# Fitting a nanobody to a MaoC-like domain

How do you grip a surface where greasy side chains, exposed backbone and charges of both signs lie side by side? That is the problem posed by this site on a MaoC-like domain-containing protein from Actinomycetes. Every structure and outcome here is a model's prediction, plausible but never checked by measurement.

Here is the target: MTQAQTLAKGDILAEDTHLITRESLVRYAGAAGDFNSIHYSDQAAKDAGLPGVLAHGMLTGALALQTVIDWLGGDSTRIRSYETRFTRPVVVDASAGAKVVVTAKVGKVEDDSIRVDLVVKCDDTTVLGKTQATVAR

And here is our starting binder, a nanobody: QLQLVESGGGLVQAGGSLRLSCTASGSVWFMGWFRQGPGKEREFVASIFSDGDEKYYADSVKGRFTISRDNAKNTLYLQMNSLKSEDTAVYYCAALGFDQDFRDVYHWGKGTRVTVSS

Modelled complex:
């Protein structure tokens, strides 16, 4: 328990950049069974009134959580809960993709858990709100 | 279950104005208006991000229609000015959300009728 007292609210645990590409979306579509054409067709996105081809909402949420899992050395069994609020779609450019920057920091330290707060941005704009993971100590 | 309820449709003379409303039963991150005129396919009208910062309009309505939202009321608005007969349509509220398998889909309201008389 002596090392458990070294973490304090506001400590930065990790910062990752996740590159989402059009290929990433094809791979995710197959894995998740979400083949909505707004994820791969520029014309479909335009017809739907979207700013461009979108990353799947659940992919963006999963990438944010991946930053926490990586910080835990891959031990996803320590994740007790995860919550997020989708606030803005991630537009994935055909050539440049989209860079999603995730900053993980300590939000609250408790006896048996840590709340990890996640700041998730694309193009310097928040795309997930109230994003938090509770991690077993 | 996300539910979208439109209101504000009606009969109006050309050159007149109407304000459409749509109340969402849950949290949504991207909303918009679509319309379907007689014998036509459904077409995009306007959309807005949940934070209100970015708004998009079809060319046919730019300068005449204004989309907005009130996040406290979870309500989307469409102010329609300088109405023309070609704006006659059923107007649908739509929101991007998830289905039961967590796929990104548009959810649709039942629509509200707008008739513009000459």
């Amino acid at each position: 328990m002596t090392q458990a007292q070294t973490l304090a609210k506001g400590d930065i645990l990790a910062e990752d950049t996740h590159l989402i590409t059009r290929e990433s979306l094809v791979r995710y579509a197959g894995a998740a069974g979400d083949f909505n054409s707004i994820h791969y067709s520029d014309q479909a996105a335009k017809d739907a009134g979207l700013p461009g081809v979108l990353a799947h909402g659940m992919l963006t949420g999963a990438l944010a959580l991946q930053t926490v899992i990586d910080w835990l050395g891959g031990d996803s069994t320590r994740i007790r809960s995860y919550e997020t609020r989708f606030t803005r779609p991630v537009v994935v450019d055909a050539s440049a993709g989209a860079k999603v920057v995730v900053t993980a920091k300590v939000g609250k330290v408790e006896d048996d858990s840590i709340r990890v707060d996640l700041v998730v941005k694309c193009d310097d704009t928040t795309v997930l709100g109230k994003t938090q993971a509770t991690v077993a100590r | 279950q996300l539910q979208l309820v439109e209101s504000g449709g009606g009969l109006v003379q050309a050159g007149g104005s109407l304000r459409l409303s749509c109340t969402a039963s849950g949290s949504v991150w991207f909303m918009g208006w679509f319309r379907q005129g007689p014998g036509k396919e459904r077409e995009f009208v306007a959309s807005i991000f949940s934070d209100g910062d970015e708004k998009y309009y079809a060319d046919s309505v730019k300068g005449r229609f204004t989309i907005s939202r009130d996040n406290a009321k979870n309500t989307l608005y469409l102010q329609m000015n300088s109405l023309k007969s070609e704006d006659t349509a059923v107007y649908y509220c739509a929101a991007l959300g998830f289905d039961q398998d967590f796929r990104d889909v548009y959810h649709w309201g039942k629509g509200t009728r707008v008739t513009v008389s000459s």

We number each chain sequentially, without an antibody scheme. At the outset, the binder's W29 and F49 lie against the target loop around R88, while its D51 and E54 form salt bridges with that arginine. Each round edits the best design so far, which we call the parent.

## Round 1: F98Y and D104F

F98Y and D104F together give a better predicted binder. The binder's D104 made hydrogen bonds, but sat near the target's like-charged D34. Phenylalanine instead rests against target I38, H39 and L54. Binder residue 98 keeps target F86 while losing G57 and M58, and binder R103 gains hydrogen bonds to the target backbone at A32 and G33. Trading repulsion for nonpolar contact may help, though the edits arrive together. Both are carried forward.

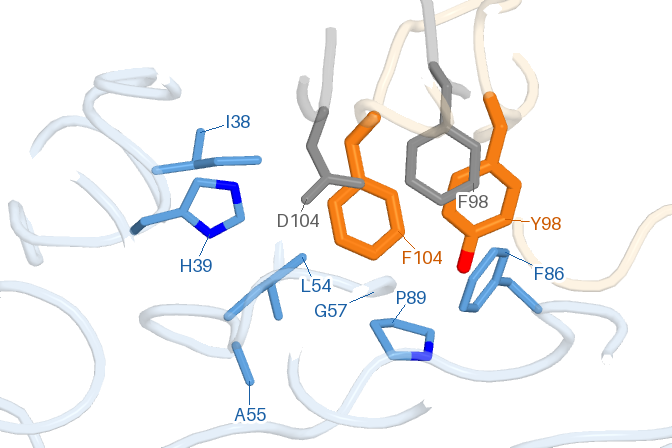
D104F and F98Y, with old side chains in gray, new ones in orange, and target residues including I38, H39, L54 and F86 in blue. Here and below, any dashes link polar atoms that lie close in one sampled model; the description keeps to bonds found in a majority of the models.

## Round 2: Y98F

Y98F leaves predicted binding about the same. The restored phenylalanine still meets target F86 and also reaches G57. So the hydroxyl seems dispensable here, which points to D104F as the source of the previous gain. The parent keeps Y98.

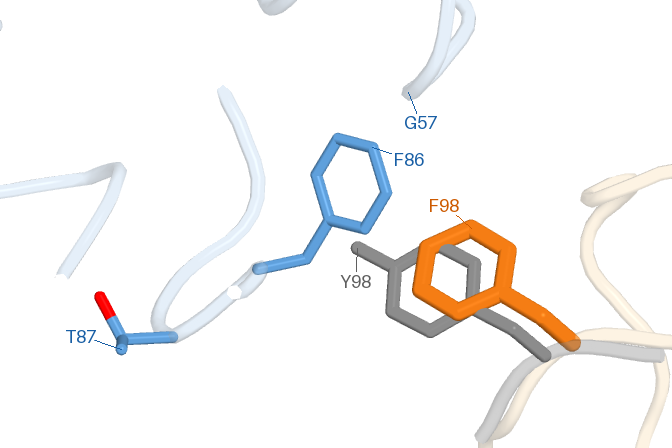
Y98F beside target G57, F86 and T87.

## Round 3: Y106Q

With Y106Q, the design is predicted to bind more weakly. Tyrosine lay against target A48 and hydrogen-bonded to its backbone, whereas glutamine only grazes it. Losing that hold probably explains the cost in this parent, which stays as it is.

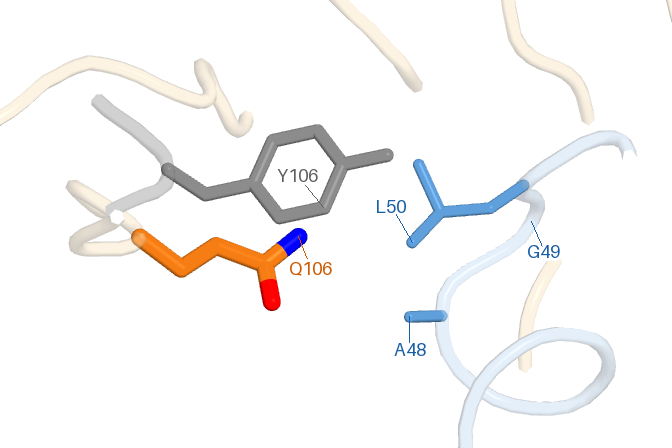
Y106Q beside target A48, G49 and L50.

## Round 4: F49W and F102G

Pairing F49W with F102G makes little difference to predicted binding. Tryptophan keeps target P51 and P89 but exchanges R88 for L50, and the binder's D51 loses its salt bridge to R88. Glycine only brushes target G57, M58 and F86, where phenylalanine had leaned on the latter pair. The edits may be neutral or may offset each other, and neither is kept.

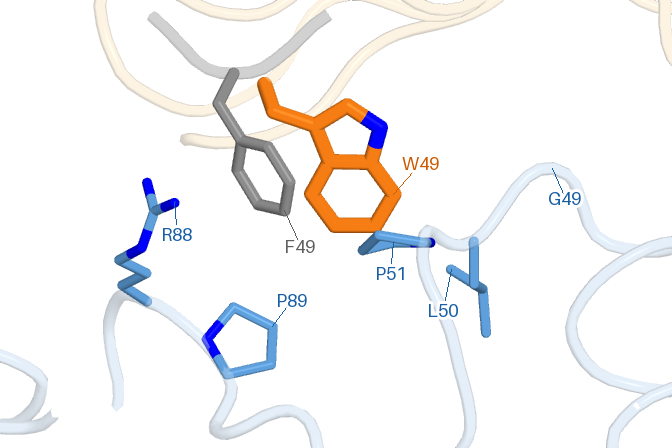
F49W near target L50, P51, R88 and P89.

## Round 5: F102A

F102A is expected to bind about as well as the parent. Alanine still reaches target M58 and F86 with just a methyl group, suggesting that the large ring adds little. The parent is unchanged.

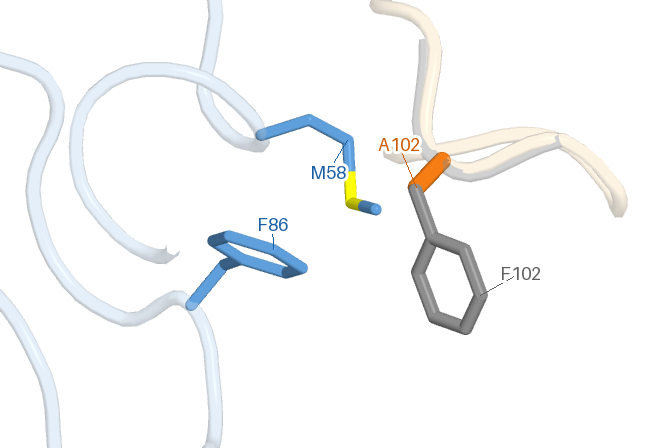
F102A beside target M58 and F86.

## Round 6: F102I and F104N

F102I with F104N makes a far poorer predicted binder. The model cannot place this variant reliably, so we have no new contacts to read. Since position 102 tolerated alanine, we might suspect the polar asparagine, which replaces the ring lying on target I38, H39 and L54. But branched isoleucine could also be at fault. Both are dropped.

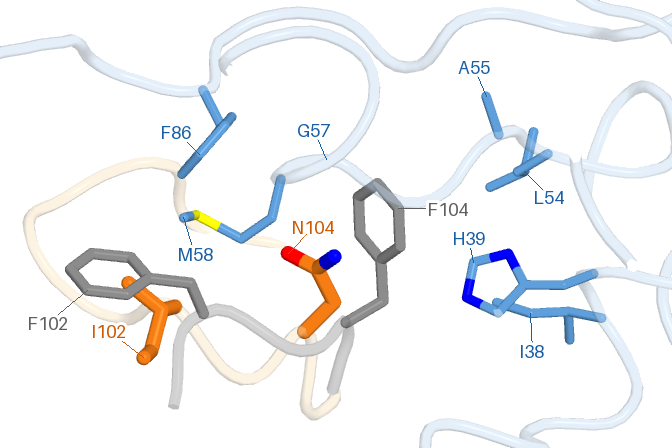
F104N and F102I, laid onto the parent's pose, near target I38, H39, L54, M58 and F86.

## Round 7: S47Q and F49Q

After S47Q and F49Q, predicted binding is far weaker. In the parent, serine hydrogen-bonds to the backbone of target G49, and phenylalanine covers target P51, R88 and P89. The variant has no dependable bound arrangement, so crowding at 47 and lost nonpolar contact at 49 remain guesses. We keep the parent.

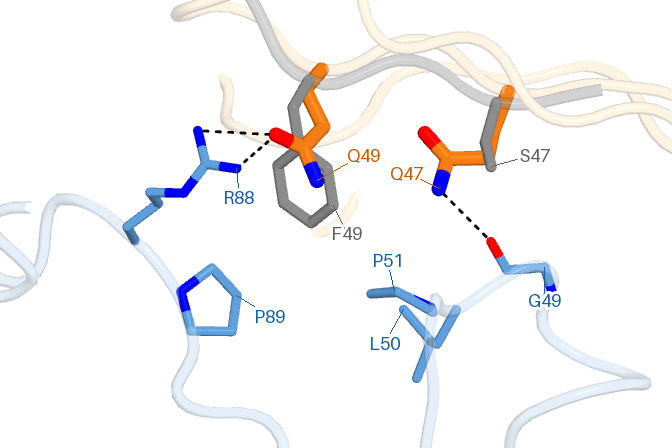
F49Q and S47Q near target G49, P51, R88 and P89.

## Round 8: G52S and Y106I

The design with G52S and Y106I is expected to be a weaker binder. Serine just skims target R88, where glycine had no lasting contact. Isoleucine gives up the tyrosine's packing and hydrogen bond at target A48. That loss echoes round 3, although we cannot separate the edits. Neither goes forward.

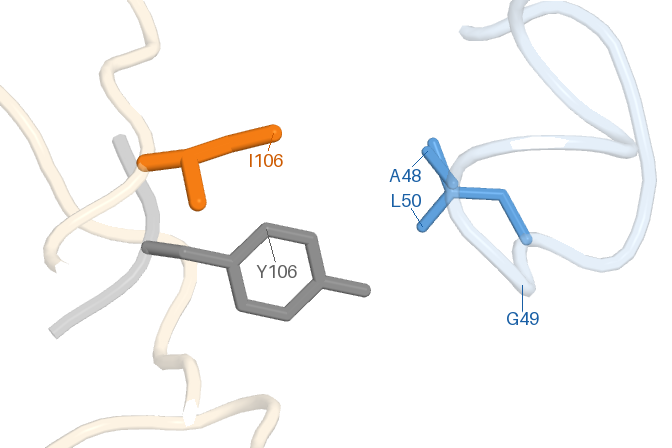
Y106I beside target A48, G49 and L50.

## Round 9: F49G and Y98W

With F49G and Y98W, predicted binding holds roughly level. Tryptophan meets target F86, as tyrosine did, while glycine abandons target P51, R88 and P89. The contacts don't explain why that loss is tolerated, but they warn us that a well-placed ring need not be essential. The parent stands.

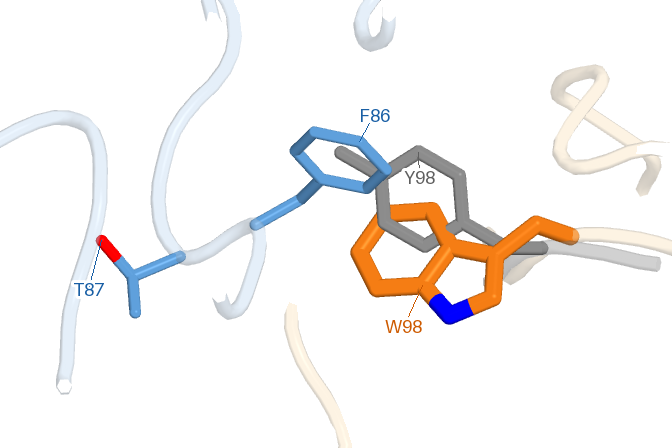
Y98W beside target F86 and T87.

## Round 10: R103Y

R103Y yields a poorer predicted binder. Arginine hydrogen-bonded to the target backbone at A32 and G33 and lay against D34. Tyrosine preserves the A32 and D34 contacts but loses the bond to G33. It also removes a positive charge beside an acidic residue, which plausibly matters. Arginine stays.

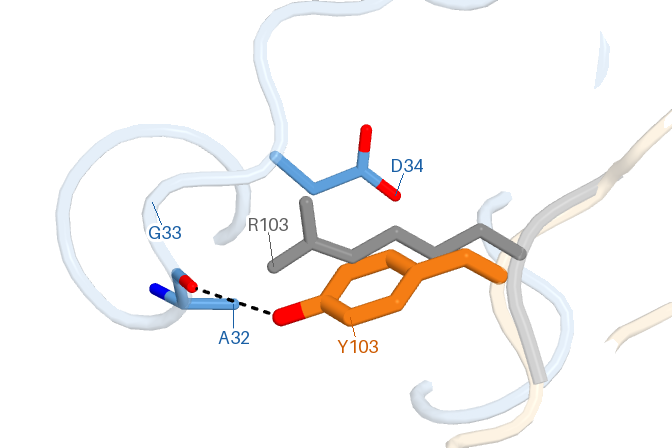
R103Y beside target A32, G33 and D34.

## Round 11: S47Y and R103H

Combine S47Y with R103H, and the design is predicted to bind far more weakly. Its placement is too uncertain to assign contacts. Tyrosine may be too bulky where serine bonded to target G49, and histidine may be too short to replace arginine at target A32 and G33. Both edits are discarded.

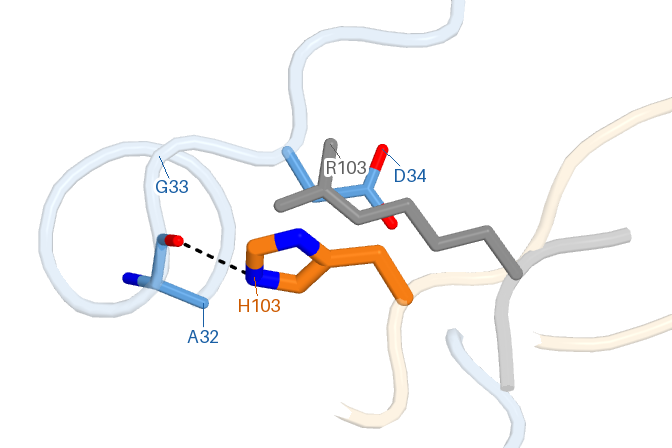
R103H beside target A32, G33 and D34.

## Round 12: W29Y and S47N

W29Y and S47N leave expected binding essentially unchanged. Tyrosine retains the tryptophan's contact with target T87 but not R88, and binder F102 slips off target F86. Asparagine preserves the serine's hydrogen bond to the backbone of target G49, so a compact polar residue appears acceptable there. We stay with the parent.

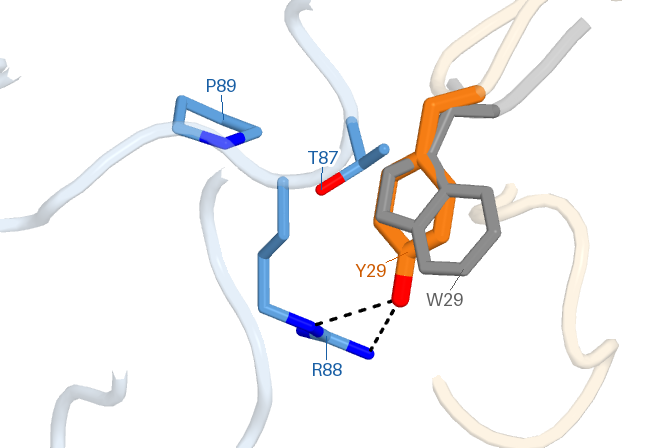
W29Y beside target T87, R88 and P89.

## Round 13: F30M and Y106T

F30M with Y106T makes a far better predicted binder. Methionine rests on target P51, where phenylalanine touched L50, and threonine lets go of target A48. Elsewhere, binder Y98 gains a hydrogen bond to the backbone of target A55, binder Y98 and F102 both reach target G57, and binder F104 leaves target H39.

Notice that weakening the A48 contact accompanied poorer predictions in rounds 3 and 8, yet here we can do without it. Perhaps the interface resettles in a way that more than repays the loss. We cannot credit either edit alone, and both enter the new parent.

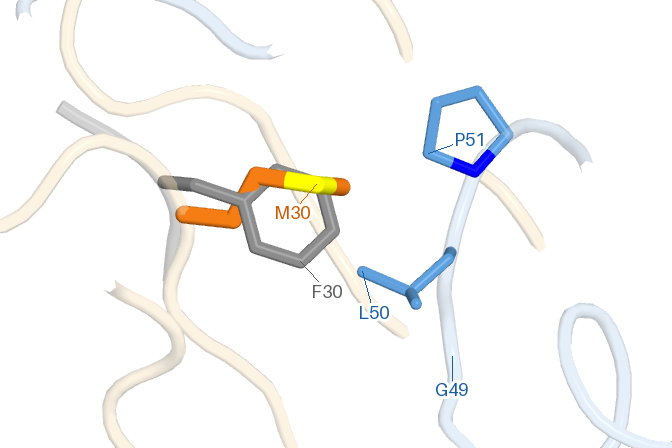
F30M beside target G49, L50 and P51.

## Round 14: F49W and F104Y

With F49W and F104Y, predicted binding is weaker. Tryptophan again loses target R88. Binder F104 lay on target I38 and L50, while tyrosine meets I38, H39, L54 and P89. Meanwhile, binder M30 loses target P51, and binder Y98 loses target A55 and G57. The larger side chains may undo the fit gained in the previous round. Neither is kept.

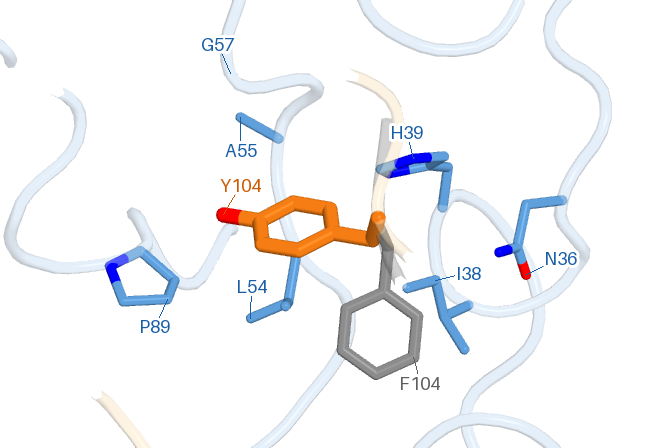
F104Y near target I38, H39, L54 and P89.

## Round 15: F102G

F102G, on its own, is predicted to bind more tightly. The ring's contacts with target G57, M58 and F86 give way to a hydrogen bond between the binder's backbone and that of G57. Glycine's small size and flexibility probably let the chains approach. That bond was absent in round 4, with a different parent and F49W alongside, so context seems to matter. This edit is kept.

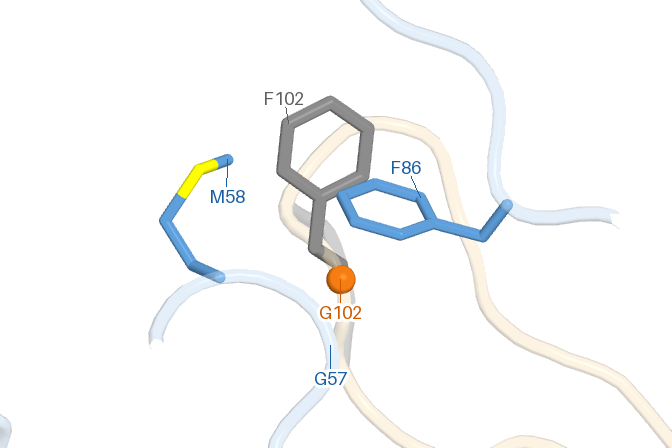
F102G beside target G57, M58 and F86.

## F30M, F98Y, F102G, D104F and Y106T together

Our best design carries these five edits and is expected to be a far stronger binder than the starting nanobody.

Here is its sequence: QLQLVESGGGLVQAGGSLRLSCTASGSVWMMGWFRQGPGKEREFVASIFSDGDEKYYADSVKGRFTISRDNAKNTLYLQMNSLKSEDTAVYYCAALGYDQDGRFVTHWGKGTRVTVSS

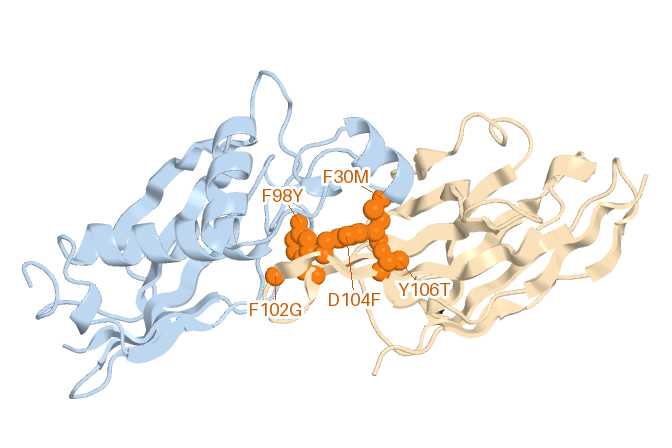
The whole final complex, with the target in pale blue, the binder in pale orange, and side chains that differ from the start as orange spheres.

So what does this target want? The predictions favor a binder loop that matches its mixed chemistry: phenylalanine at 104 against target I38 and L50, arginine at 103 pairing with target D34 and bonding to the A32 backbone, and glycine at 102 meeting the backbone of target G57. An aromatic residue at binder position 98 covers target F86, and methionine at 30 is favored together with threonine at 106.

Around that loop, a small polar residue at binder position 47 bonds to the backbone of target G49, and the binder's acidic D51 and E54, never edited, pair with target R88. The binder's rings at 29 and 49 add packing but appear more negotiable.

The predictions argue against an acid at 104, tyrosine at 103, or glutamine alone in place of Y106. They are least favorable for the paired edits that put a long or bulky side chain at 47, or a small polar one at 104.